Scientist: The target is a nuclear transport factor 2 family protein from Cytophagales, and its site mixes lysines and arginines with exposed nonpolar side chains. How should a 65-residue minibinder meet a surface that is both charged and greasy?

The target sequence is: MKNSLLLASCLVLLTTTAWSQADDKQAINAVIKTLFDGMYEGDSSKVHSVFDESATMATVARNKMGEPVLRRESSMNGMLKAIGTPRKEKMTEEFWNVNIQLDGDFAQAWCDYAFYIDHTFSHCGVDAFQLYKTKDGWKIFHLADTRRKDGCNIPEEIKTKHSK

The starting binder is: GKPTEEEVEMTAEILLKQGPDNDDAIAVAEFWYEQRFPDPDDPDGDEDLEEFLEEIRERLEEARR

Folding the sequences together gives this model.
Amino acid sequence: MKNSLLLASCLVLLTTTAWSQADDKQAINAVIKTLFDGMYEGDSSKVHSVFDESATMATVARNKMGEPVLRRESSMNGMLKAIGTPRKEKMTEEFWNVNIQLDGDFAQAWCDYAFYIDHTFSHCGVDAFQLYKTKDGWKIFHLADTRRKDGCNIPEEIKTKHSK
Amino acid sequence: GKPTEEEVEMTAEILLKQGPDNDDAIAVAEFWYEQRFPDPDDPDGDEDLEEFLEEIRERLEEARR
């Protein structure tokens, strides 16, 4: 019994580093999900909770002339107010293919997304997150996205979820 | 394409009823417009957004006068 407890303690110590990285990746996945759940629910406090206070955002897309443009947002205030303003339409951001890279207290996350208004496809692209680990969990300090209407490769289960 | 008169009226009505003050309402309207990712074939896209926001502002100011 005591020898089995010692072996279990050693096994726990040996796996703690691996579980710590897996825990970080699970926590970052949960951050991304919390963001999009908050958007769907219209819960601006939930959305705000996963961002750093000074977080920035950017969008890279083509304009109507086909030229690449960069739009920057120096604060989240417009997005948070929009999310917190009640409206009938639901905004769903579906995401898949999450890839997370860690370097200590810094992480990047990359995922594909498709955006729906009520169940009507709007656009798709990539969400690229930069996060840092705080005493209160992982926080997004920069979120960049791309936007397009074609070449989305949306998984069939997501398409089915949004079909009538 | 360019937002229709009906879309402008519906957006203004929502913002008047359930939305923030006029300046915050314009920021909300801009966010919502951008989430629709307007048709990239519209050659006047930036002007269309500016016109949409001005029409929203005018309706909000008139109704809150």

Colleague: Every structure here is modeled, and every statement about binding is a prediction from those models, not a measurement. Mutations are always in the binder, and each mutant is compared with the parent, the best design so far.

Scientist: What do p.Met10Glu and p.Gln18His in helix 1 do alongside p.Arg36Leu in helix 2?

Colleague: This mutant is expected to be a stronger binder and becomes the parent. Binder Arg36 pairs with target Glu89 but sits near the like-charged target Arg87. Leucine instead nestles against both, plus target Met91 and Ile117. Binder position 18 keeps touching target Pro86, and Glu10 approaches target Glu89. Leucine plausibly helps, though its effect isn't isolated.

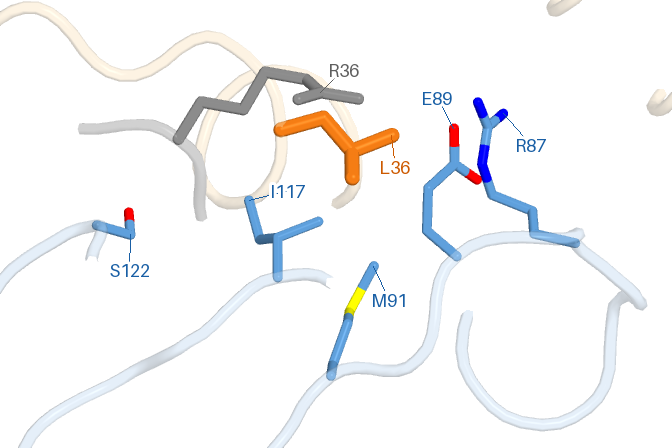
Binder p.Arg36Leu beside target Arg87, Glu89, Met91 and Ile117, with the old side chain gray, the new one orange and target residues blue. Each close-up shows one of several predicted models, with close polar atoms joined by dashes; the text goes by what most predictions agree on, which may be fewer bonds.

Scientist: And p.Phe31Tyr and p.Leu36Phe in helix 2, with p.Asp44Asn in the following loop?

Colleague: Predicted binding is about the same, so the parent stays. Tyrosine adds target Gly78 to its neighbors, phenylalanine loses target Glu89, and binder position 44 has no steady partner either way.

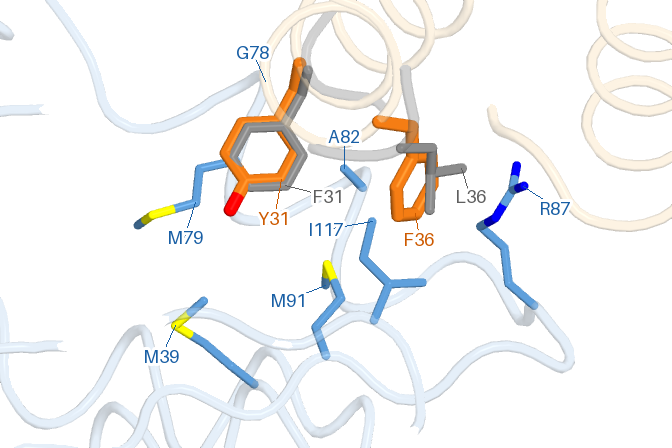
Binder p.Phe31Tyr and p.Leu36Phe with target Gly78, Met79, Ala82, Arg87, Met91 and Ile117.

Scientist: What about p.Glu34Asp, in helix 2?

Colleague: The model finds it about equally likely to bind, and it isn't kept. The shorter acid retains the salt bridge to target Arg71 and adds one to target Arg147, without evident benefit.

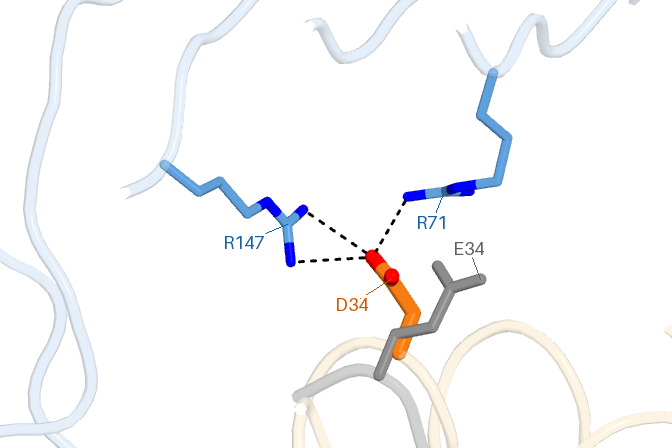
Binder p.Glu34Asp with target Arg71 and Arg147.

Scientist: How does p.Gly19Val fare, in the loop after helix 1?

Colleague: It is computed to be favorable and carries forward. Glycine only grazes target Thr85, whereas valine rests against target Lys81, taking over from binder Pro20. Binder His18 also gains target Thr85, so the loop may sit more snugly.

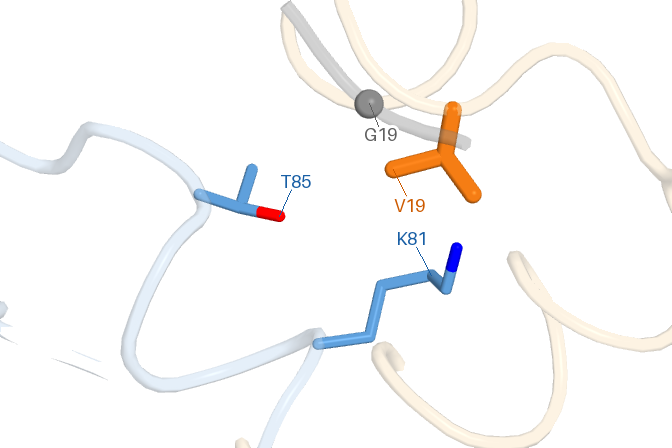
Binder p.Gly19Val with target Lys81 and Thr85.

Scientist: And p.Glu34Trp?

Colleague: By the model, this mutant is more likely to bind, making it the parent. Tryptophan trades the salt bridge with target Arg71 for packing against it, and keeps a backbone hydrogen bond to target Arg147. Aromatic rings suit arginine's flat charged group, and removing an acid near target Glu73 may also help. Elsewhere, binder Asp24 gains a hydrogen bond to target Asn77, and binder Asp42 a salt bridge to target Lys64.

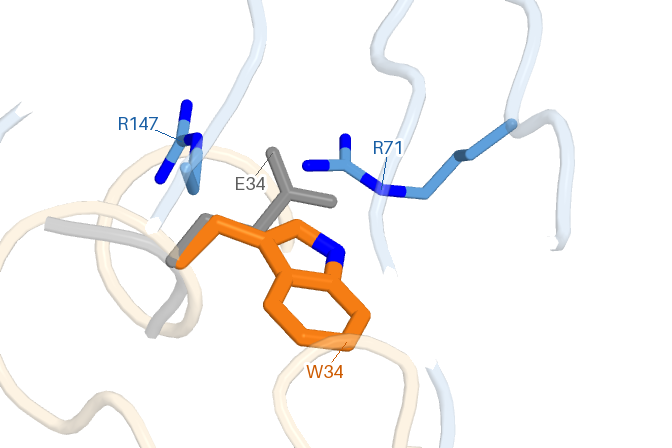
Binder p.Glu34Trp with target Arg71 and Arg147.

Scientist: Suppose p.Trp34Gln and p.Gln35Ala come with the loop mutation p.Asp42Asn?

Colleague: A weaker binder is expected. Glutamine still meets target Arg71 but offers less surface, alanine keeps target Phe115 but loses target Met91, and asparagine cannot form the salt bridge to target Lys64. Any of these could contribute.

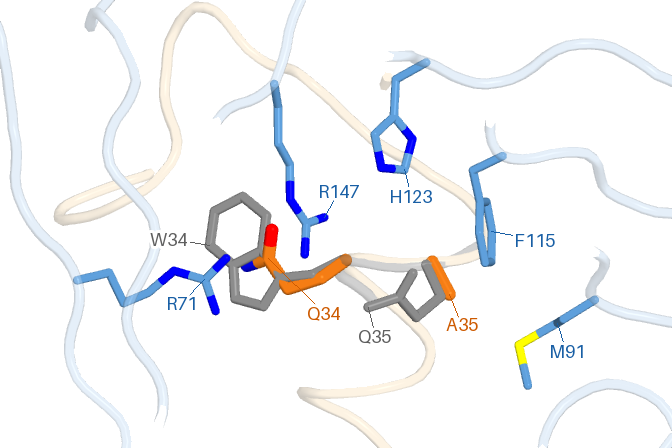
Binder p.Gln35Ala and p.Trp34Gln with target Arg71, Met91, Phe115 and Arg147.

Scientist: What if p.Glu30Arg, in helix 2, accompanies p.Trp34Gln and p.Asp42Asn?

Colleague: That combination is computed to be unfavorable. Arginine removes a like charge near target Glu73 but finds no steady partner. Glutamine hydrogen-bonds to target Arg71, apparently too little to offset losing the ring and the bridge to target Lys64.

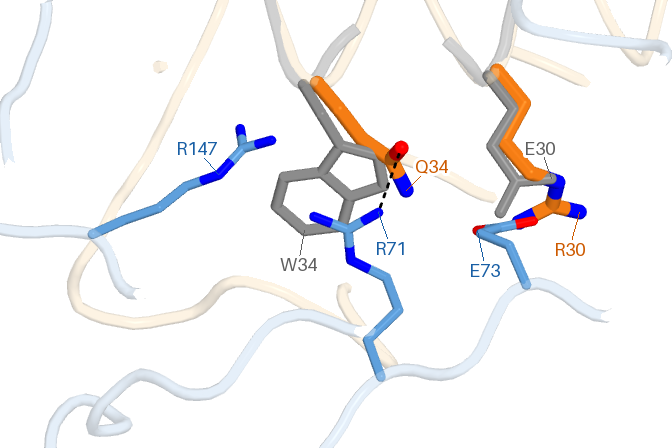
Binder p.Trp34Gln and p.Glu30Arg with target Arg71, Glu73 and Arg147.

Scientist: How about p.Trp32Gln, p.Trp34Ser and p.Asp42Leu?

Colleague: The model makes this mutant far less likely to bind. Binder Trp32, in helix 2, lies against target Ala82, Thr85 and Arg87, which glutamine scarcely reaches. Serine loses target Arg71, and leucine loses target Lys64. Removing two large rings probably strips away much of the buried surface.

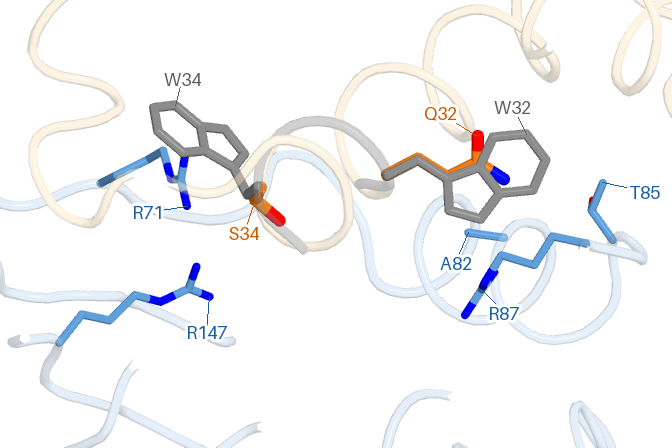
Binder p.Trp32Gln and p.Trp34Ser with target Arg71, Ala82, Thr85 and Arg87.

Scientist: And p.His18Leu, p.Phe31Met and p.Trp32Tyr?

Colleague: It is expected to be a much weaker binder. The parent's residues cover target Met79, Ala82, Thr85, Pro86 and Arg87. The mutant cannot be placed reliably, so there are no new contacts to explain the result.

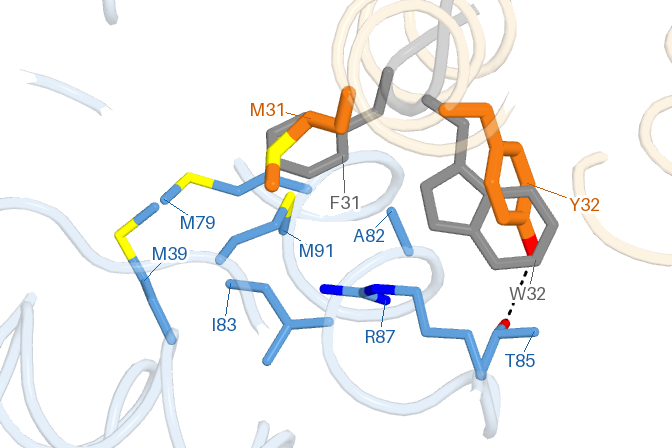
Binder p.Phe31Met and p.Trp32Tyr with target Met79, Ala82, Thr85 and Arg87.

Scientist: What does p.Val28Glu do in helix 2?

Colleague: It is computed to be strongly unfavorable. Like valine, glutamate contacts target Lys81 and Ala82, and it even hydrogen-bonds to target Thr85. Partly burying a charge likely costs more than that bond repays. The binder also loses contacts with target Asn77 and Phe115.

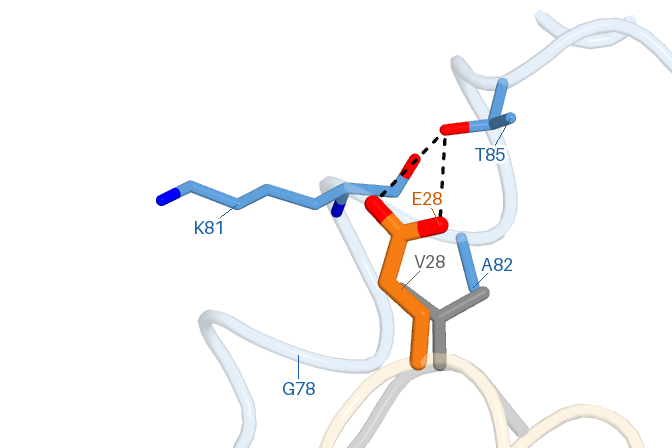
Binder p.Val28Glu with target Lys81, Ala82 and Thr85.

Scientist: And p.Asp41Leu, in the loop?

Colleague: Expected binding hardly moves, so the parent stands. Aspartate brushes target Asn63 and Lys64, while leucine leans on target Arg147 and Arg148. The contacts don't explain why this brings no gain.

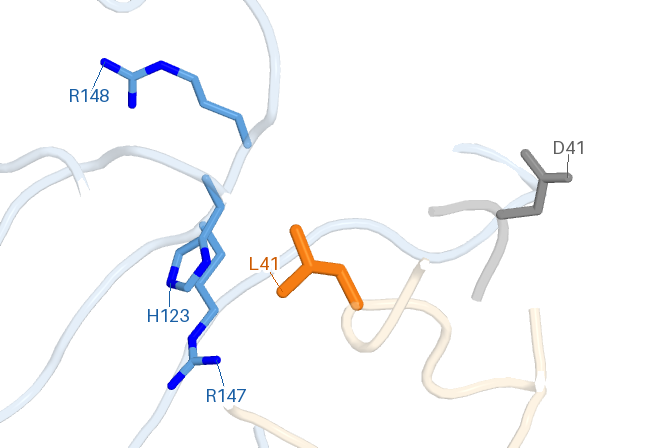
Binder p.Asp41Leu with target His123, Arg147 and Arg148, the old binder overlaid on the new pose.

Scientist: What comes of p.Trp34Glu, p.Gln35Glu and p.Asp42Asn?

Colleague: Binding is less likely, by the model. Binder Glu34 and Glu35 form salt bridges with target Arg71 and Arg147, respectively. However, the ring is gone, binder position 35 loses target Met91, and the bridge to target Lys64 disappears. The new charge pairs seem insufficient compensation.

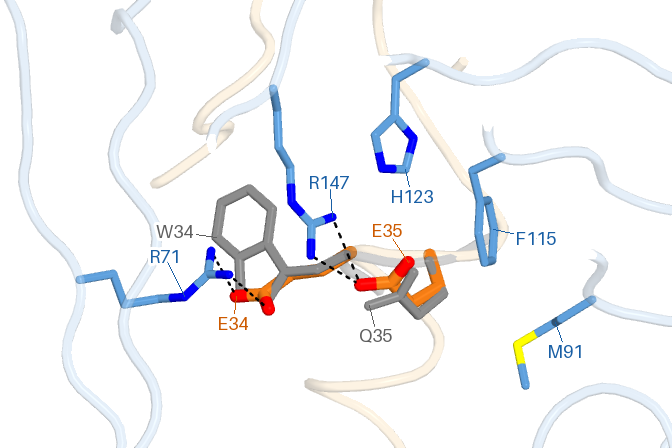
Binder p.Gln35Glu and p.Trp34Glu with target Arg71, Met91, Phe115 and Arg147.

Scientist: And p.Asp42Leu alone?

Colleague: It is computed to be roughly neutral and isn't kept. Leucine leaves target Lys64 for target Ala61, while binder Asp39 takes over the salt bridge. This suggests that the tryptophan replacements drive the large loss in the earlier mutant containing this leucine.

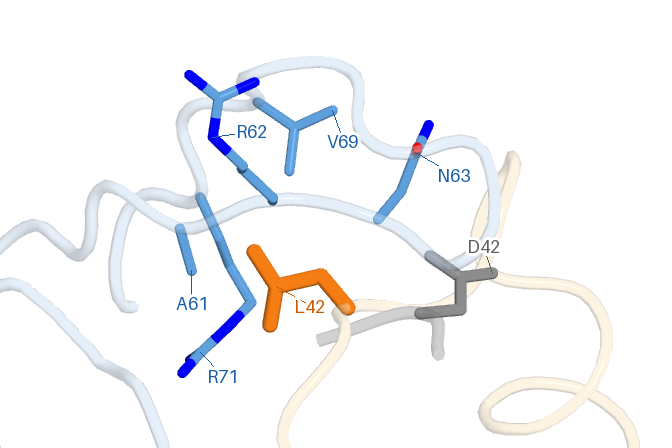
Binder p.Asp42Leu with target Ala61, Arg62 and Asn63, the old binder overlaid on the new pose.

Scientist: How do p.Ile14Val, p.Phe31Asp and p.Leu36Ile fare?

Colleague: A far weaker binder is expected. In helix 1, valine loses the contact binder Ile14 makes with target Arg87. Aspartate puts a charge against nonpolar target Met79 and Ala82, probably a poor substitute for a ring. Binder position 36 exchanges target Ile117 for Met91. Their separate costs are unknown.

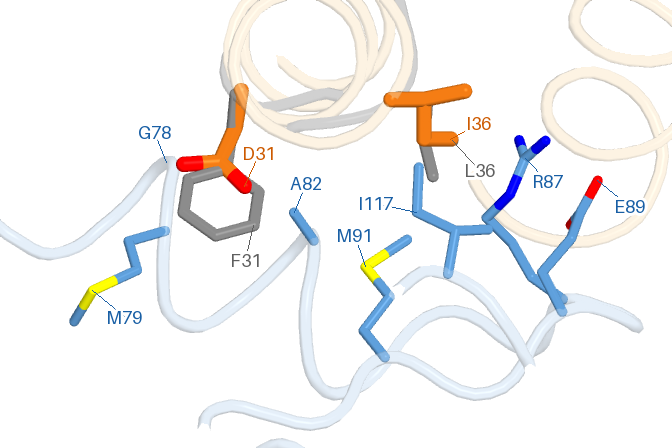
Binder p.Phe31Asp and p.Leu36Ile with target Met79, Ala82, Arg87, Met91 and Ile117.

Scientist: What about p.Ile14Asp by itself?

Colleague: By the model, it is much less likely to bind. Packing against target Arg87 gives way to a salt bridge, and the binder's hydrogen bond to target Asn77 disappears. This arginine seems better served here by nonpolar contact, though aspartate may also unsettle the helix.

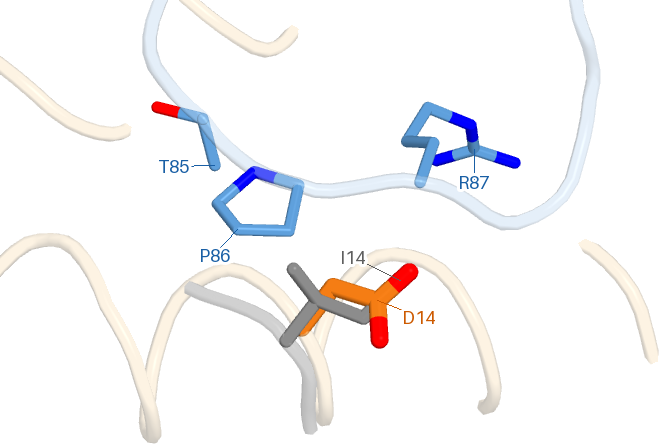
Binder p.Ile14Asp with target Thr85, Pro86 and Arg87.

Scientist: And p.Leu16Val and p.His18Asn in helix 1, with p.Asp44Asn?

Colleague: Together they are computed to be favorable and are kept. Binder Asp44 touches target Val69, whereas asparagine hydrogen-bonds to the backbone of target Thr59 and Val69, and to target Arg71. Binder position 16 has no steady contact, position 18 keeps its neighbors, and Asp42 loses its salt bridge. An amide can both donate and accept hydrogen bonds, which may suit these strands. Still, it isn't isolated, and it also appears in an earlier neutral mutant.

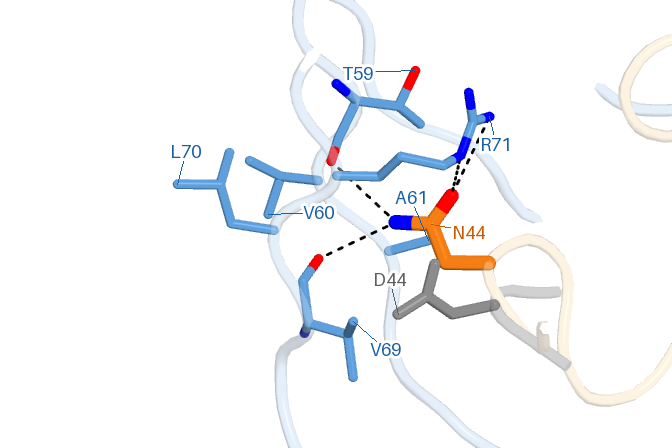
Binder p.Asp44Asn with target Thr59, Val69 and Arg71.

Scientist: Which design is best overall?

Colleague: That mutant, which is expected to be a far stronger binder than the start and has a confidently modeled interface. It carries p.Met10Glu, p.Leu16Val, p.Gln18Asn, p.Gly19Val, p.Glu34Trp, p.Arg36Leu and p.Asp44Asn.

Its sequence is: GKPTEEEVEETAEILVKNVPDNDDAIAVAEFWYWQLFPDPDDPNGDEDLEEFLEEIRERLEEARR

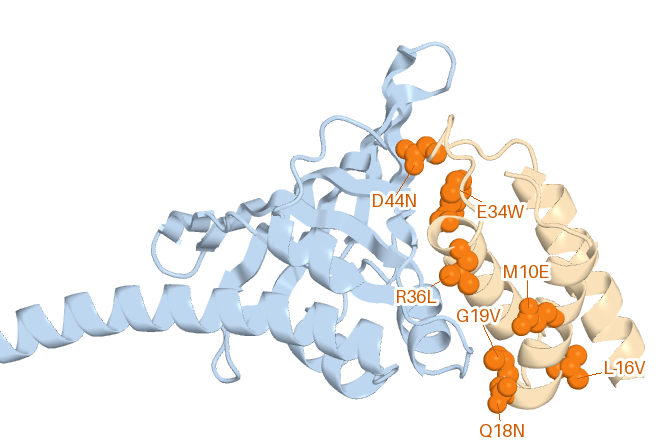
The final complex, with the target pale blue, the binder pale orange and side chains that differ from the start as orange spheres.

Scientist: So what does this target want from a binder?

Colleague: The predictions favor nonpolar packing, even against charged residues. Single mutations support binder Ile14 against target Arg87, binder Val19 and Val28 against target Lys81, and binder Trp34 against target Arg71. Combined mutations suggest, less directly, keeping the binder's rings at 31 and 32 over the target helix, a hydrophobic residue at 36, and amides at 35 and 44. They disfavor acids at binder positions 14 and 28, and giving up aromatic surface for salt bridges.